User: Which surface of ISG15 from Diadema does this antibody Fv cover?

Target sequence: MSSNKKHPPGGNRGNEPDRKRPVPIRINNAGRTTTVDVDLGTSQDQFLDIVSDHLDIARRQMYLTFESKPLSGMASLADAGIKENGTVHVNMRLRGG

Starting design: VH: EVKLEESGGGLVQAGGSMKLSCVASGFTFSKSFMNWVRQSPEKGLEWVAEIERPSKNTATHYAESVKGRFSISRDDSRSTVYLQMNNLRAEDTGIYYCTRSLDIDYGGLDYWGQGTSVTVSS VL: DIVLTQSPASLAVSPGQRATISCRPSESVSFLGTEQLNWFQQKPGQPPKLLIYAGSNLHSGVPARFTGSGSGTDFSLNIHPMEEDDIAMYFCQQDVGLPLTFGGGTKLEIK

Folding the sequences together gives this model.
Amino acid sequence: MSSNKKHPPGGNRGNEPDRKRPVPIRINNAGRTTTVDVDLGTSQDQFLDIVSDHLDIARRQMYLTFESKPLSGMASLADAGIKENGTVHVNMRLRGG
Amino acid sequence: EVKLEESGGGLVQAGGSMKLSCVASGFTFSKSFMNWVRQSPEKGLEWVAEIERPSKNTATHYAESVKGRFSISRDDSRSTVYLQMNNLRAEDTGIYYCTRSLDIDYGGLDYWGQGTSVTVSS
Amino acid sequence: DIVLTQSPASLAVSPGQRATISCRPSESVSFLGTEQLNWFQQKPGQPPKLLIYAGSNLHSGVPARFTGSGSGTDFSLNIHPMEEDDIAMYFCQQDVGLPLTFGGGTKLEIK
């Protein structure tokens, strides 16, 4: 078949970081673990929405941690150091809502 | 530039109903949390309701004083948030502001509309 | 609910001088290292305008003469130097939890 692709020198048009590929992330809620597939370039704020929909828990009632550090804001999951099969913990907010 | 514009207020009899609207522009509406806050001389500034950004089960939250009587909703295709107010009472009288938040953990209620006046007569 | 107690209820300050407004929440508004306490200015006939968020951060376009400080249950808004344009009501507000609550306000006037 057509193999007329050029061999780019150095391969430096390597595109975006691998963060565009969904990878499984483990979600631990009260000892129960499930998995979501997510691109590691997803912002930490967007990830809270994804987990909220996945668990059917309102985002105001929880917050997420990775390695005991809260996840929030516009930095990505990769920026938090999360990798494939990393475990994110769901914590319930104590102040109600 | 961010702009919020409320409408729909006016004079209404106790026990009546009224629907407020707030049209938004200048930002990605679907990323916002929208809130209604009212103000009266007697009670000052009082949070009324919040609707979260859209999801499969978009969450809503209400002050206890309005729960069961008020309903907040959003139409993202029109960049509009609504407040349906039923069984109105004299203590619901005030200026109703629409206000937004992009992040409930950071940044606060950063833009407000001019408000719409609601007067509930007995 | 978290009650926010502001003091004083009213304050008169000469231009160029310092105005200090206190806000004391009934319980801590600190969450995960962030002070979830905001300050608003309201002029007659206008909506509230955000000045300070997360305890001490200036909102876009707010002059640096406004300073928020404090933590937990003890917060202050400082205005220095006071200008005539600063005549307004000032409110603190917490967003650590629902219901969102506001302080009763402080009226700032020219002395």

Model: The heavy chain covers a helical stretch bearing target D45, D49 and D53, along with target R59 and R60. The light chain lies over target Y63, P70 and the arginine-rich tail. Numbering is sequential along each chain. All structures and binding outcomes here are computed predictions, not measurements.

User: What does light-chain F31L+Q36L do?

Model: F31 rests against target Y63 and R93, while Q36 has no stable contact. Predicted binding is improved, making this candidate the current lead. L31 keeps Y63, L36 grazes R93, and the pose shifts so that heavy-chain E52 hydrogen-bonds to the backbone of target R59 and R60. That reseating may explain the gain, though neither substitution is tested alone.

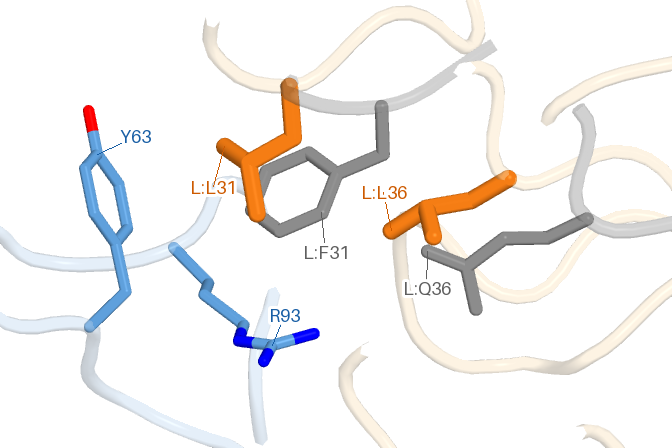
Light-chain F31L+Q36L near target Y63 and R93, with old side chains gray, new ones orange and target residues blue. The close-ups each come from a single predicted structure, whose polar contacts are dashed; some don't hold up in repeat predictions, and the text doesn't count them.

User: And heavy-chain I104V + light-chain E27D?

Model: I104 packs against target R59 and R60, and E27 brushes target L94. Predicted affinity decreases sharply, and no reliable pose emerges. Both side chains shorten, so lost packing is plausible, but there are no contacts to confirm it.

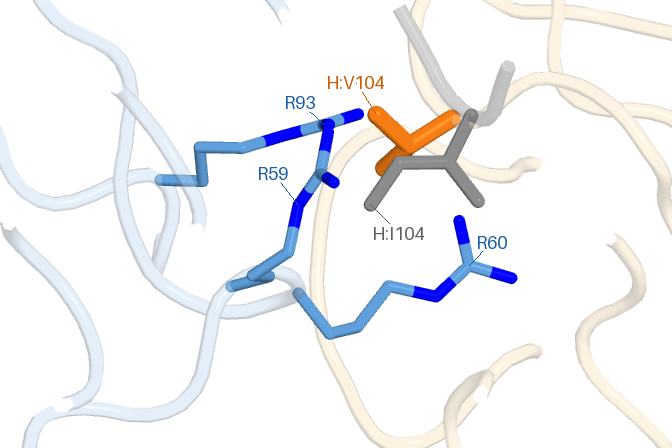
Heavy-chain I104V with target R59, R60 and R93.

User: What about heavy-chain D105F?

Model: D105 forms salt bridges with target R59 and R93. The substitution is predicted to stabilize the complex and joins the current lead. In a shifted pose, F105 lies against target P70 and S72, while heavy-chain E52 pairs with R59. Aromatic rings pack well on proline, which, with the replacement salt bridge, probably outweighs the lost charge.

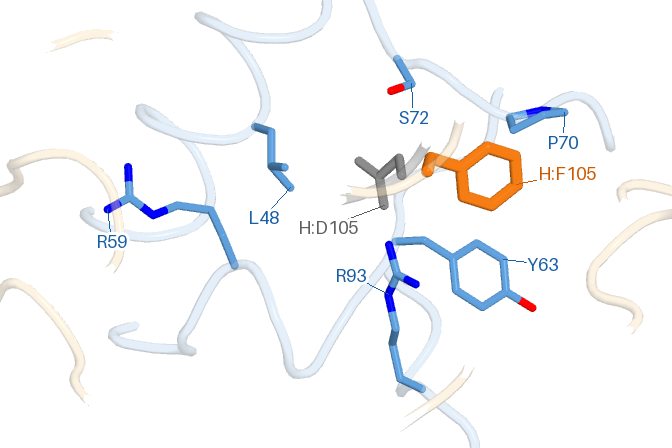
Heavy-chain D105F among target R59, P70, S72 and R93.

User: How does heavy-chain R100M + light-chain L32W fare?

Model: R100 makes no lasting contact, and L32 touches target Y63 and P70. Predicted binding is essentially unchanged, so the current lead stays. M100 remains off the target. As the pose moves, W32 hydrogen-bonds to Y63 and reaches target T65 and S68 but leaves P70, perhaps an even trade.

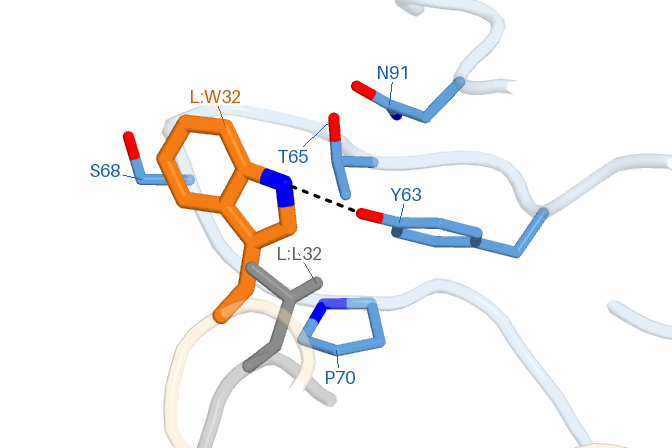
Light-chain L32W beside target Y63, T65, S68 and P70.

User: What happens with heavy-chain I104K+F105W?

Model: I104 sits against target R59, R60 and R93, with its backbone hydrogen-bonded to R93. F105 covers target P70 and S72. Predicted binding is greatly reduced. W105 keeps those contacts and adds target Y63, but K104 retains only R60, placing like charges together. Repulsion is a likely cause, though the larger ring may contribute.

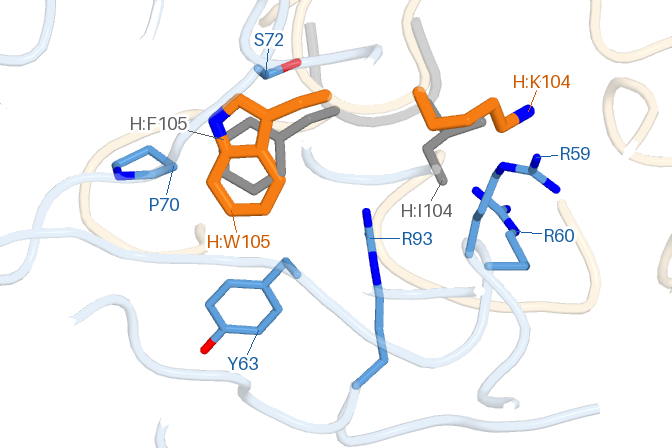
Heavy-chain I104K+F105W with target R59, R60, Y63, P70 and R93.

User: And heavy-chain F27L + light-chain L100Y?

Model: F27 has no steady partner on the target, and L100 only skims target R60. The pair is predicted to destabilize the complex severely. L27 stays out of contact, while Y100 packs and hydrogen-bonds with R60. The pose shifts and heavy-chain I104 loses target R59, so the tyrosine may crowd its neighbors, or L27 may support its own loop less well.

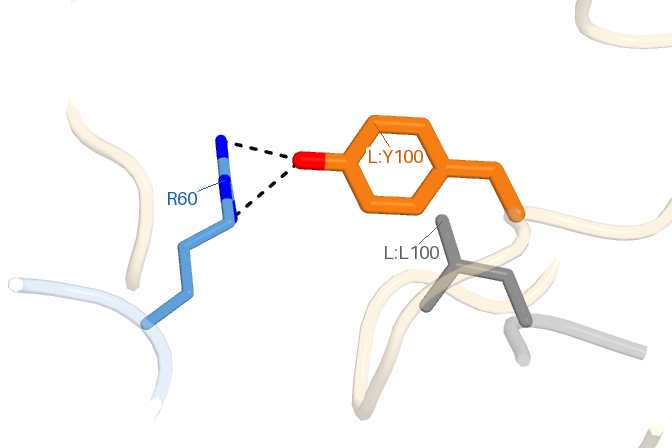
Light-chain L100Y next to target R60.

User: What does heavy-chain K56G do?

Model: K56 hydrogen-bonds to target D53 through its backbone. Predicted affinity holds about level, and the current lead remains. Glycine preserves that bond, which suggests the lysine side chain is dispensable.

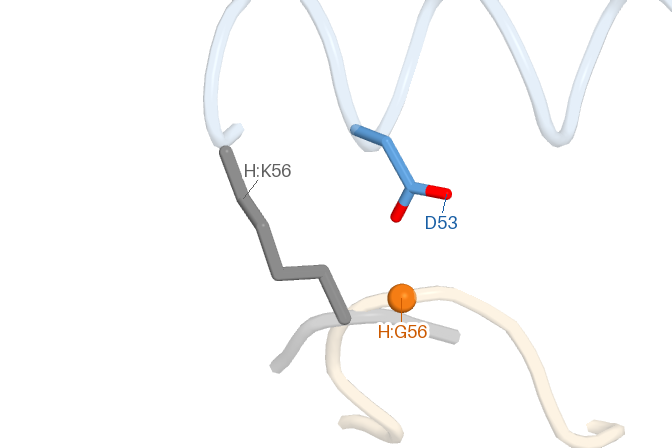
Heavy-chain K56G beside target D53.

User: How about light-chain L32V+G97Q?

Model: L32 rests on target Y63 and P70, and G97 scarcely reaches target R95. Predicted affinity increases, and this candidate becomes the current lead. V32 keeps both partners and adds target T65. Q97 lies along R95 and hydrogen-bonds to its backbone. Either the compact hydrophobic fit or the added hold on the tail could be responsible.

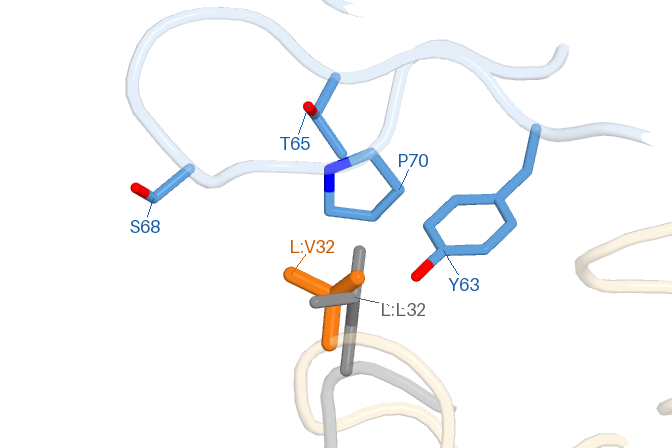
Light-chain L32V with target Y63, T65 and P70.

User: And heavy-chain N57D + light-chain V96A?

Model: N57 lightly touches target D53 and D56, as V96 does target R93. Predicted binding is reduced by a wide margin. D57 puts a negative charge near D56, and although A96 still grazes R93, heavy-chain I104 and light-chain Q97 lose their hydrogen bonds to the tail. Repulsion and a loosened tail may both matter.

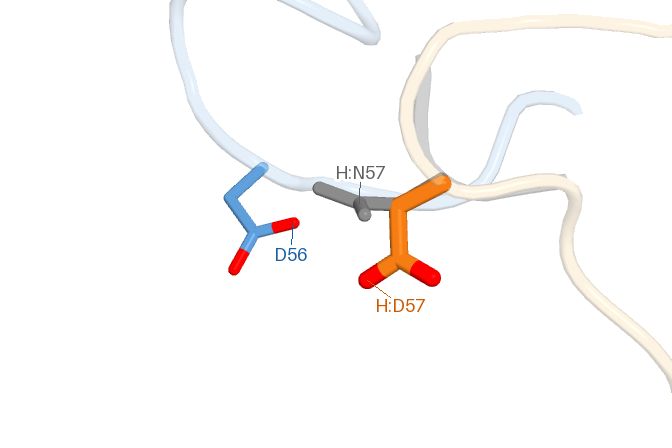
Heavy-chain N57D near target D56.

User: What comes of heavy-chain R53Y+S55R?

Model: R53 forms a salt bridge with target D49 and hydrogen-bonds to the backbone of target D45. Its own backbone bonds to target R59, as does S55. Predicted affinity decreases steeply. Y53 keeps only a neutral bond to D49, alongside its packing and backbone link to R59. R55 pairs with target D53, but heavy-chain E52 loses its packing and backbone bond on R59. The new salt bridge apparently cannot offset these losses.

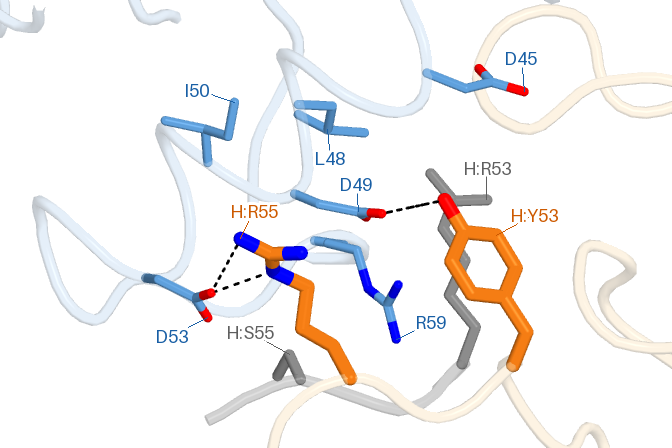
Heavy-chain R53Y+S55R with target D45, D49, D53 and R59.

User: And heavy-chain R53Y + light-chain L98K?

Model: R53 again starts out paired with target D49, while L98 packs against target R60. This combination is predicted to destabilize the complex, though less drastically. Y53 gives up the salt bridge as before. K98 gains a backbone bond with target G96 but brings positive charge near R60. Either substitution could account for the drop.

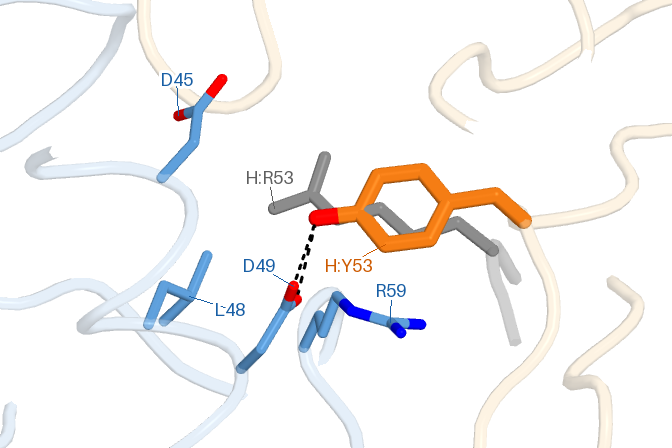
Heavy-chain R53Y beside target D45, D49 and R59.

User: What about heavy-chain R53K + light-chain D95S?

Model: R53 links target D45, D49 and R59, and the backbone of D95 bonds to target R93. Predicted binding is strongly reduced. K53 forms salt bridges with both aspartates but loses the hydrogen bonds involving backbone, and S95 keeps its bond. Charge alone may not replace arginine's geometry, although removing an acid near the basic tail could also hurt.

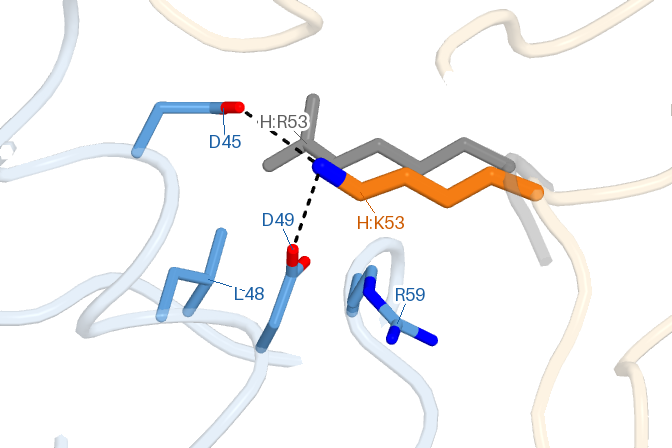
Heavy-chain R53K with target D45, D49 and R59.

User: How does heavy-chain L102H + light-chain L100K fare?

Model: L102 just brushes target D45, and L100 does the same to target R60. Predicted affinity decreases substantially. H102 finds no stable partner, K100 sits close to R60, and heavy-chain F33 loses its packing on target R59. Like-charge repulsion may be unsettling this area.

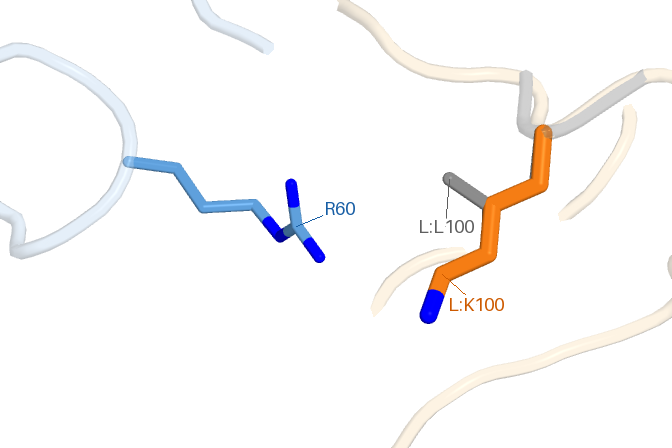
Light-chain L100K near target R60, with the old binder overlaid on the new pose.

User: And heavy-chain E52Q+R53N?

Model: E52 touches target A58, pairs with target R59 and bonds to the backbone of R59 and R60, while R53 pairs with target D49. Predicted binding is drastically reduced, leaving no trustworthy pose. Neutral amides cannot form either salt bridge, which is the probable reason.

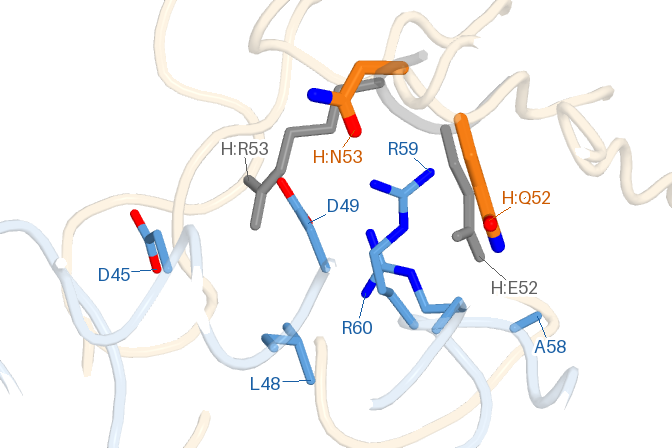
Heavy-chain E52Q+R53N overlaid on the earlier design's pose, with target D49, A58, R59 and R60.

User: What does heavy-chain F105R do?

Model: In the current lead, F105 covers target Y63, P70 and S72. The substitution is predicted to destabilize the complex markedly. The pose shifts, and R105 bonds to the backbone of target R60 and M62, close to the charges of target R60 and R93. Lost ring packing and added repulsion likely combine.

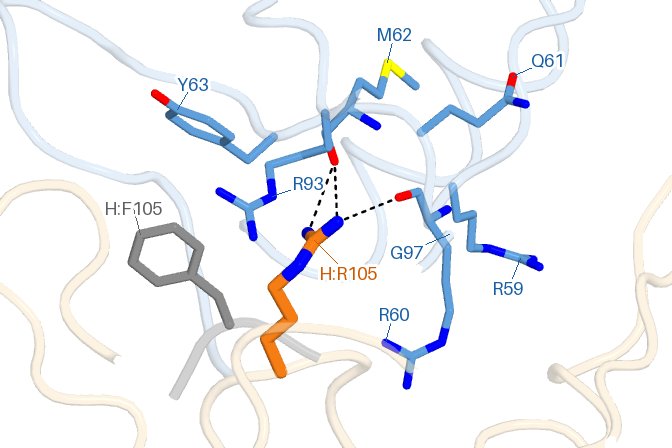
Heavy-chain F105R among target R60, M62, Y63 and R93.

User: And heavy-chain F105M + light-chain L31Y?

Model: F105 spans target Y63, P70 and S72, and L31 touches Y63. Predicted affinity decreases heavily. Y31 adds target R93, but M105 keeps only S72. A flexible side chain seems to cover this patch less well, though the return of an aromatic at light-chain 31 may also cost something.

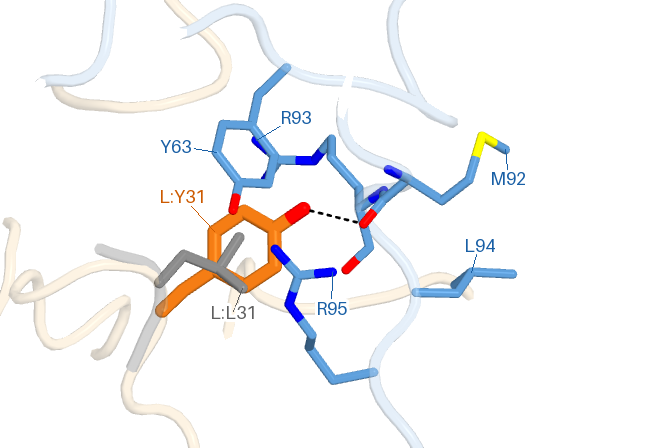
Light-chain L31Y beside target Y63 and R93.

User: Which design comes out best, and what does this target want?

Model: The best carries heavy-chain D105F and light-chain F31L+L32V+Q36L+G97Q. Its predicted binding is greatly improved over the start, and its interface is modelled with confidence.

Final design: VH: EVKLEESGGGLVQAGGSMKLSCVASGFTFSKSFMNWVRQSPEKGLEWVAEIERPSKNTATHYAESVKGRFSISRDDSRSTVYLQMNNLRAEDTGIYYCTRSLDIFYGGLDYWGQGTSVTVSS VL: DIVLTQSPASLAVSPGQRATISCRPSESVSLVGTELLNWFQQKPGQPPKLLIYAGSNLHSGVPARFTGSGSGTDFSLNIHPMEEDDIAMYFCQQDVQLPLTFGGGTKLEIK

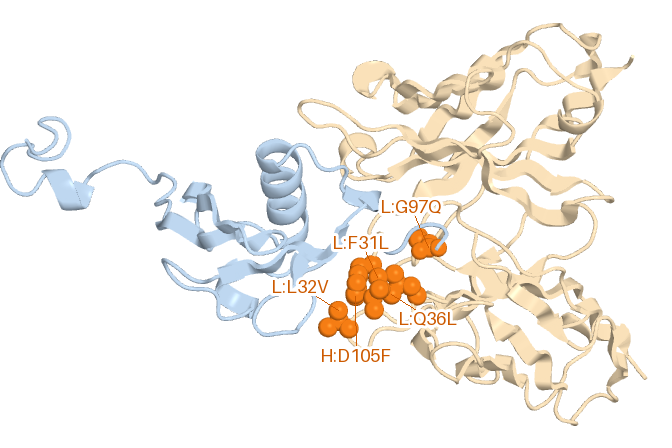
The whole final complex, with the target pale blue, the binder pale orange and side chains that differ from the start as orange spheres.

The predictions favor complementary charges around the helical stretch: heavy-chain E50 for target R60, heavy-chain E52 for target R59, and heavy-chain R53 for target D49. They also favor nonpolar packing on target R60 by heavy-chain I104 and light-chain L98.

On the patch around target Y63 and P70, the clearest preference is phenylalanine at heavy-chain 105. Aliphatic residues at light-chain 31 and 32, and light-chain Q97 against the tail, also appear suitable, though their evidence comes from paired substitutions.

The predictions argue against replacing heavy-chain R53, adding positive charge near target R60, or placing an acid beside target D56. Most of these warnings also rest on pairs, and an extra hydrogen bond or salt bridge does not by itself raise predicted affinity.